Side-chain swaps in a nanobody against a BetR domain-containing protein

The target is a Streptomyces BetR domain-containing protein, or possibly one domain of it: MGKFAAALSTSERTLRITVAALMRACGENQTSLAAGLRITQGQVSRKQTGAAAWSLGDIDRLSAHYGIPVPDLLCGPTHAVEKLSPRRLAAVVGGSQEVITV

The starting binder is a nanobody (VHH): QVQLVESGGALVQPGGSLRLSCAASGFTFSNYGMRWYRQAPGKEREWVAYISDGGGTTSYEDSVKGRFTISRDDARNTVYLQMNSLKPEDTAVYYCAKLLLDSSLRVYFSWGQGTQVTVSS

Computed backbone of the complex, before any changes:
Amino acid sequence: MGKFAAALSTSERTLRITVAALMRACGENQTSLAAGLRITQGQVSRKQTGAAAWSLGDIDRLSAHYGIPVPDLLCGPTHAVEKLSPRRLAAVVGGSQEVITV
Amino acid sequence: QVQLVESGGALVQPGGSLRLSCAASGFTFSNYGMRWYRQAPGKEREWVAYISDGGGTTSYEDSVKGRFTISRDDARNTVYLQMNSLKPEDTAVYYCAKLLLDSSLRVYFSWGQGTQVTVSS
């Protein structure tokens, strides 16, 4: 039998990076994200390390928590962060920018 | 490479109007939301307005709501800020901005050089 690498999907890896970017953009840690998703911090940790997958139900919770449509969560971290309300963005330093306040 | 060029800043009297433009290049403009920021002397740069890709969602800082309108023309790769009922408090350098992430997933913006708006009698 030929082995598939399907369990290591590019989309799931992209979603993990996207969640990391959204947490950073909003100034969240895993505890605060877990509270927003109404799951445990341990569940967030397992999903972010790859020990568990982000389920379709989890994607719906992420969409509600960030106010970002589900399709946009699946299009990469820059695309997803772009969809955040400007009022959700934490202060940012670096690049060709000055610190941003809302 | 992202390039943003703001224009249209001028000296105007209180109550006057002004339209700013921002010409964008170096990215697929229609796929991204665009933002206006401003920076008054001695103050931090502050967010003014946002328009989503496609233009379906706009939002504004509270002090400019009802007076400022952000719009976009994707065929010309240009975002606009129509400023009406201008007040001395609106005096600032205005910047158009595109959101980016660095390799550490921190948010930053690419900015233009800015355009000066001065509201005084």

Every structure and binding effect described here is predicted by computer rather than measured. Residues are numbered sequentially along each chain, not by an antibody scheme.

The site is largely helical. The target offers nonpolar surface around I17, A20 and A21 and around P77, T78 and V81, both met by the binder's CDR3. Its charged E82, K83 and R87 face CDR1, CDR2 and the framework, and a loop around its Q97 runs beside CDR3. Each candidate is made from and compared with the parent sequence, meaning the best design so far.

The first candidate carries F109->V in CDR3, and its predicted engagement with the target fades sharply. F109 only grazes target S96 and Q97, yet with valine the binder cannot be placed reliably. Such light contacts do not explain the loss, though the ring may help support the shape of CDR3.

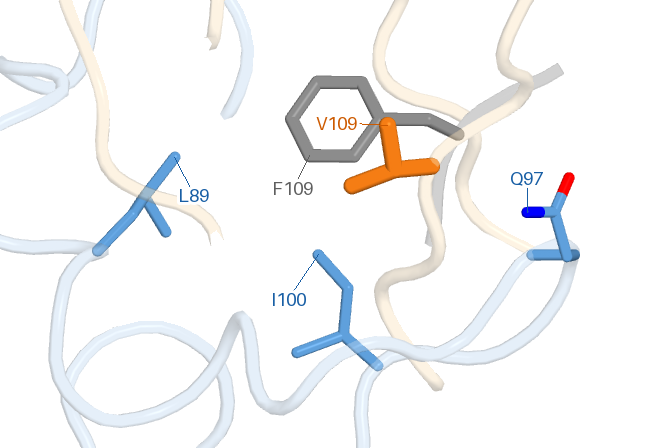
F109->V is shown near target L89, Q97 and I100, with the old side chain gray, the new one orange and target residues blue. Here and below, any dashes link polar atoms that lie close in one sampled model; the text follows the consensus of the predictions, so the two can differ.

Predicted affinity following S59->I in CDR2 and L105->E in CDR3 turns out much lower. S59 only brushes target P86, whereas L105 rests against target I17, A20 and A21. The candidate yields no dependable complex. A charge on that nonpolar patch would plausibly be costly, but the two swaps cannot be separated.

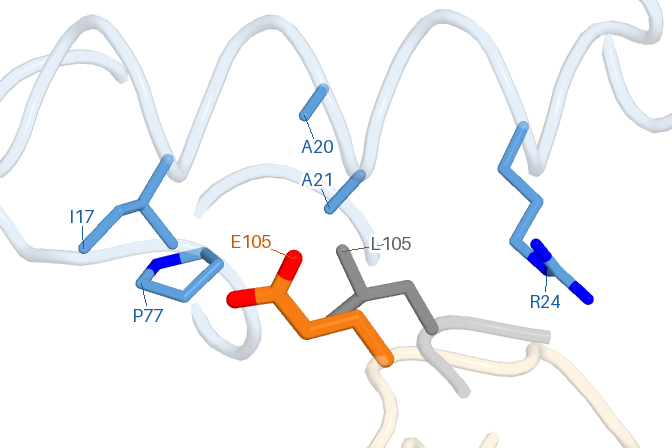
L105->E is shown with target I17, A20, A21, R24 and P77.

Made alone, L105->I is computed to be an affinity-reducing change. Leucine's fit against target I17, A20 and A21 gives way to an uncertain binding geometry. Isoleucine is just as large and similarly greasy but branches closer to the backbone, so shape seems to matter here as well as hydrophobicity.

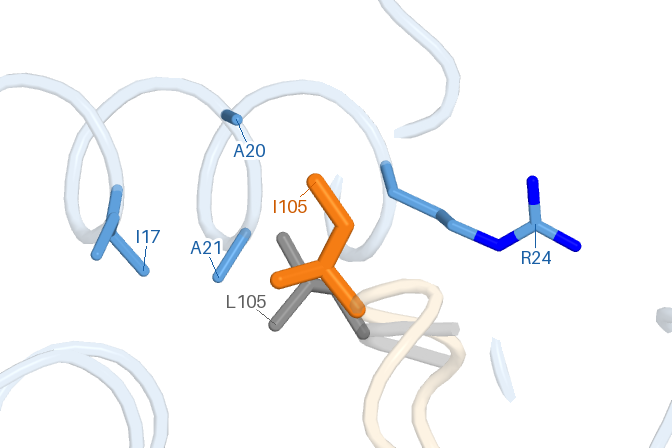
L105->I is shown with target I17, A20, A21 and R24.

A candidate pairing L105->G with S110->F, both in CDR3, is expected to bind far less strongly than the parent sequence. Glycine removes the side chain that covers target I17, A20 and A21 and makes the backbone more flexible, while S110 has no consistent contact to lose. No trustworthy placement emerges. The missing leucine is the likelier cause, although the new ring may contribute.

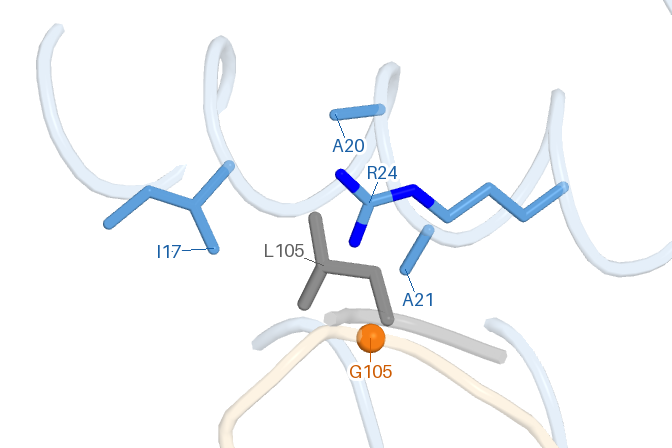
L105->G appears beside target I17, A20, A21 and R24.

The prediction flags L101->A in CDR3 for a large affinity loss. L101 lies against target P77, T78 and V81, and the alanine variant has no well-defined position on the target. A lone methyl group probably cannot reach across the surface that leucine covers.

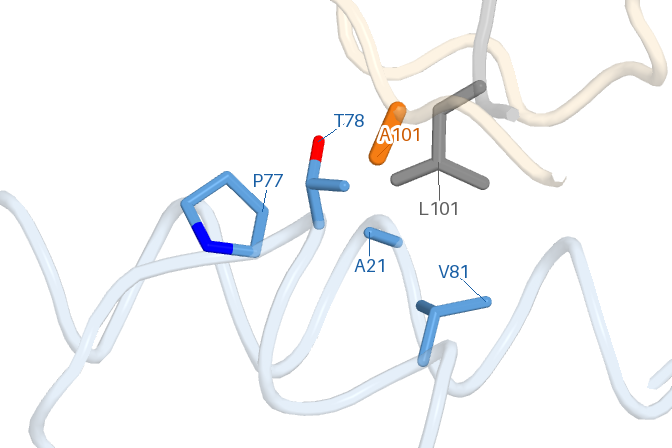
L101->A is shown with target A21, P77, T78 and V81.

With L105->G and F109->L together, modelled engagement falls steeply. The candidate gives up the leucine on target I17, A20 and A21 and the ring that skims target S96 and Q97, and its docking is uncertain. Keeping position 109 hydrophobic is not enough in this pairing, but neither swap's share of the loss is known.

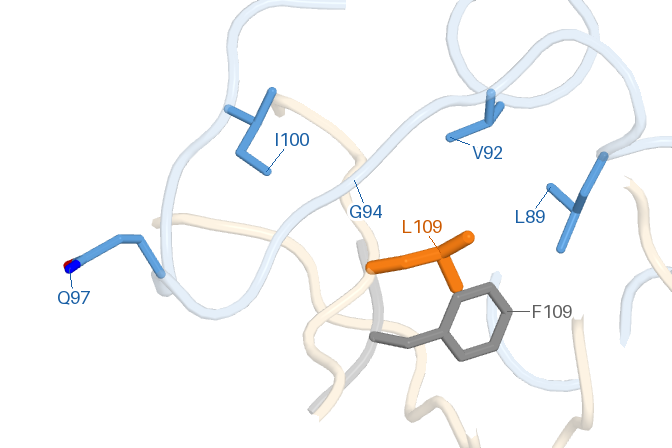
F109->L is shown with target L89, V92, G94, Q97 and I100.

Computed affinity following Y108->Q in CDR3 comes out higher. Tyrosine leans on target Q97, whereas glutamine forms a hydrogen bond to target S96, and the binder shifts on the site. A slimmer, flexible amide may suit this polar loop better than a ring, though the repositioning could matter as much as the bond. Q108 joins the parent sequence.

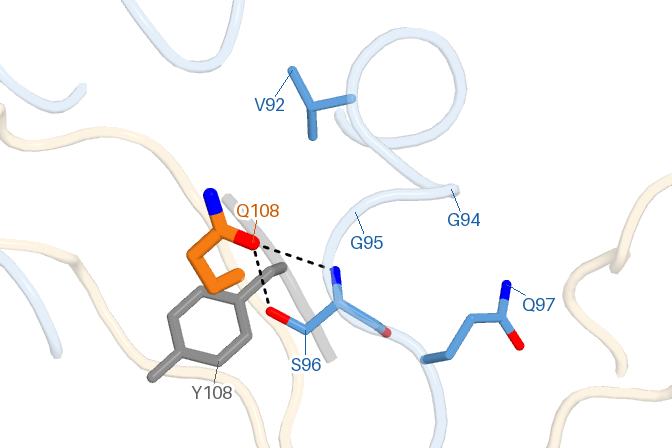
Y108->Q is shown with target V92, G94, G95, S96 and Q97.

In the modelled complex, R35->L in CDR1 is a strongly affinity-reducing change. R35 makes a salt bridge with target E82, and with leucine no convincing arrangement is found. Leucine offers neither a charge nor a side-chain hydrogen bond donor, which probably makes it a poor partner for this acidic spot.

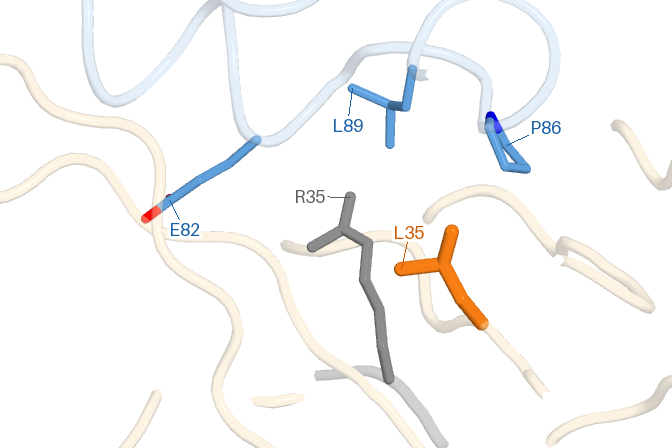
R35->L is shown with target E82, P86 and L89.

The D53->Y candidate, altered in CDR2, is predicted to bind less strongly than the parent sequence. Aspartate forms a salt bridge with target K83, while tyrosine lies against target H79 and K83. The added surface contact apparently does not repay the loss of the charge pair.

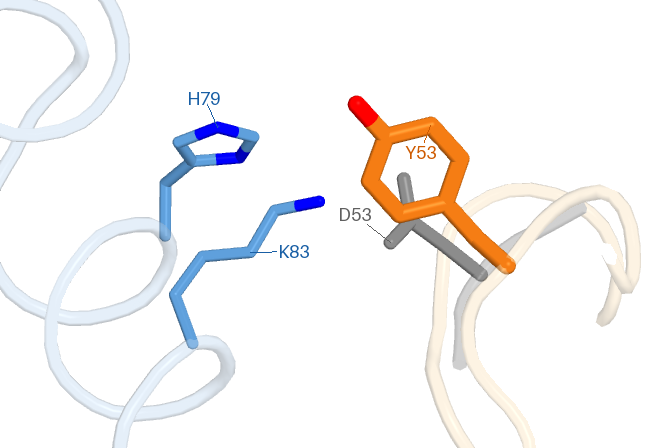
D53->Y is shown with target H79 and K83.

L99->N in CDR3 draws a flag for a large predicted loss of affinity. L99 nestles against target V81, E82 and L89, and the asparagine variant cannot be positioned with confidence. An amide is costly to take out of water unless it finds hydrogen bond partners, and the valine and leucine side chains here offer none, which may account for the result.

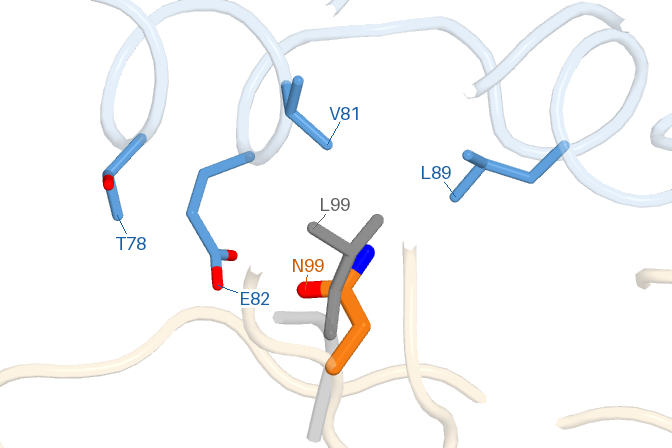
L99->N is shown with target T78, V81, E82 and L89.

With Y32->R in CDR1 and S52->R in CDR2, predicted engagement intensifies. Y32 only skims target T78 and E82, but R32 forms a salt bridge with E82. S52 hardly reaches target K83, but R52 lies along it and forms a salt bridge with target D72. The new charge pairs seem to outweigh both the closeness of R52 to the positive K83 and the loss of contact between binder F109 and target V93. Neither swap can be credited alone, and both enter the parent sequence alongside Q108.

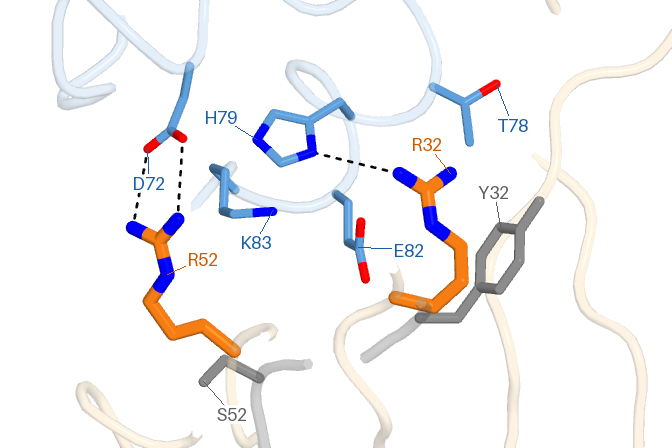
Y32->R and S52->R are shown with target D72, T78, H79, E82 and K83.

Affinity after R35->N is computed to be much lower. In the current parent sequence, R35 donates a hydrogen bond to the backbone of target E82. Asparagine instead sits against target P86, and the binder moves. Binder W47 gains contact with target R87, and binder Y50 with target K83 and P86, but the backbone hydrogen bonds from binder G33 to target E82 and from binder S104 to target R24 disappear. Polarity alone seems insufficient, and arginine's reach or charge may keep the binder aligned.

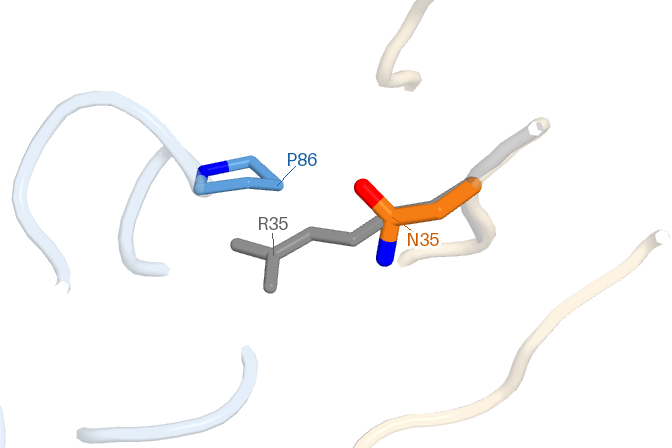
R35->N is shown near target P86, with the old binder laid onto the new pose.

Applied to the updated parent sequence, the pair L105->G and F109->L is again predicted to be strongly affinity-reducing. Where L105 covers target I17, A20 and A21, glycine makes only glancing contact with target A21 and R24. Position 109 trades target Q97 for V92, the binder shifts, and its L99 loses contact with target E82. The swaps gained in the meantime evidently do not make this pair tolerable.

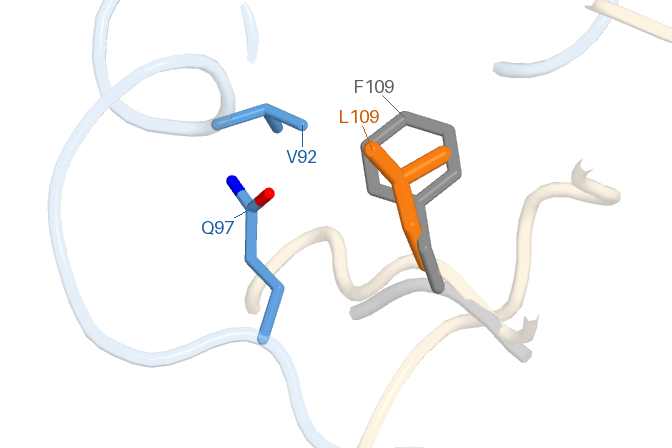
F109->L is shown near target V92 and Q97, with the old binder laid onto the new pose.

A candidate combining L101->F with Q108->Y is expected to bind far more weakly than the parent sequence. Beforehand, L101 fits against target P77, T78 and V81, and Q108 now rests on target I100. Afterwards there is no reliable complex to inspect. Phenylalanine may be too bulky for the leucine's place, but the return to tyrosine also undoes an earlier gain, so the blame cannot be assigned.

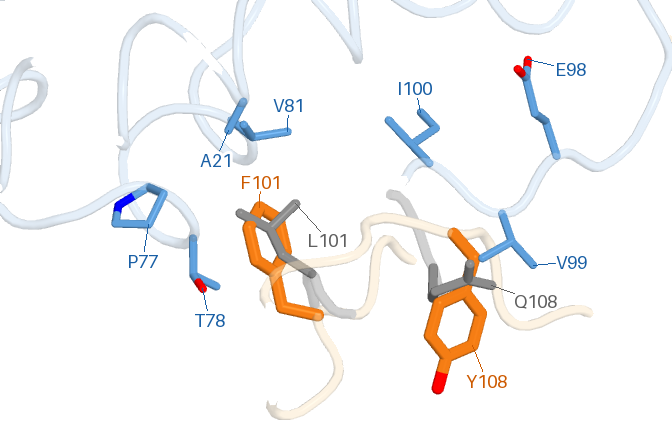
L101->F and Q108->Y are shown with target residues including P77, T78, V81 and I100.

The pair R35->E and F109->S is flagged for a large computed drop in affinity. R35 bonds to the backbone of target E82 and F109 now lies against target Q97, while the candidate's own contacts are uncertain. Glutamate could be repelled by E82, and serine lacks the ring's packing surface, so either swap or both could be responsible.

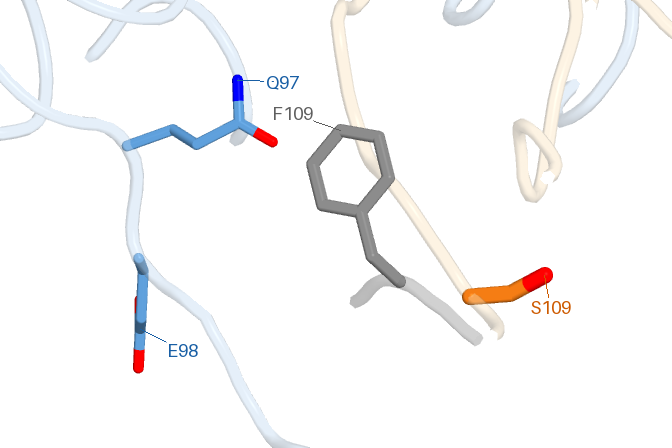
F109->S is shown near target Q97 and E98, with the variant laid onto the earlier design's pose.

With N31->R in CDR1, predicted engagement remains about steady. Both side chains only brush target H79 and E82, and the loss of contact between binder W111 and target V99 has no evident net cost. A positive charge near an acid seems to add little when no salt bridge forms. The parent sequence keeps N31.

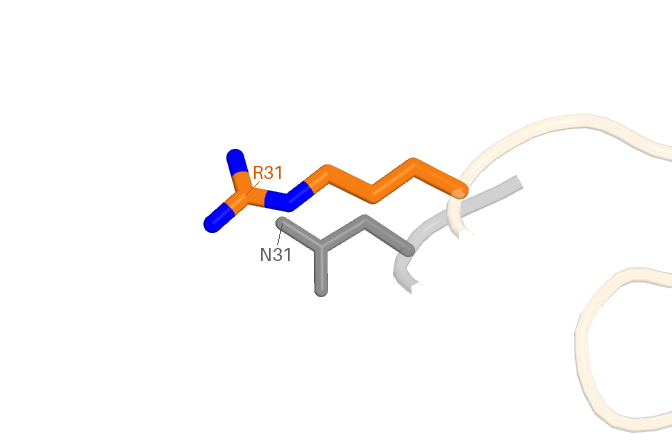
N31->R is shown with no target residue close enough to be drawn.

The best design overall carries Y32->R, S52->R and Y108->Q. It is predicted to bind far better than the starting nanobody, with moderate confidence in the modelled interface.

Its sequence is: QVQLVESGGALVQPGGSLRLSCAASGFTFSNRGMRWYRQAPGKEREWVAYIRDGGGTTSYEDSVKGRFTISRDDARNTVYLQMNSLKPEDTAVYYCAKLLLDSSLRVQFSWGQGTQVTVSS

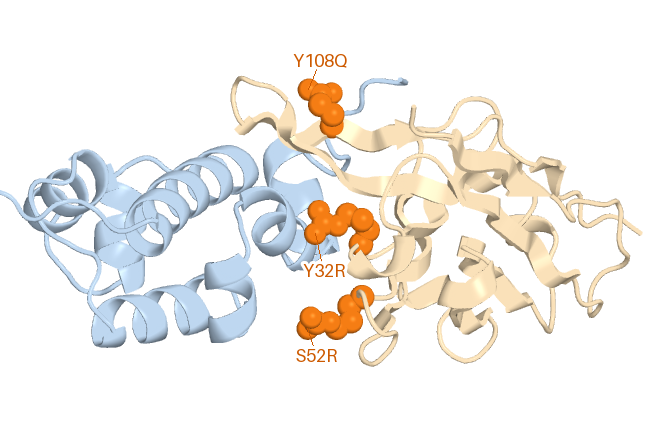
The whole final complex is shown with the target pale blue, the binder pale orange and the side chains that differ from the start as orange spheres.

Against this target, the predictions favor a binder whose CDR3 covers the nonpolar helical surfaces with leucines: L99 on target V81 and E82, L101 on target P77, T78 and V81, and L105 on target I17, A20 and A21. They disfavor a polar amide at 99, a short side chain at 101 and even a change of branching at 105. Beside the target's loop, they prefer glutamine to tyrosine at binder position 108 and favor keeping phenylalanine at 109, where valine alone does badly and other replacements appear only in losing pairs.

Around these contacts, the predictions favor charged side chains that reach a definite partner. Binder R32 and R52, supported only as a pair, meet target E82 and D72, binder D53 meets target K83, and binder R35 holds the backbone of target E82. They argue against a shorter, neutral residue at 35 and against trading the charge pair at 53 for an aromatic contact, and they show no benefit from an extra charge that remains unpaired, as at 31.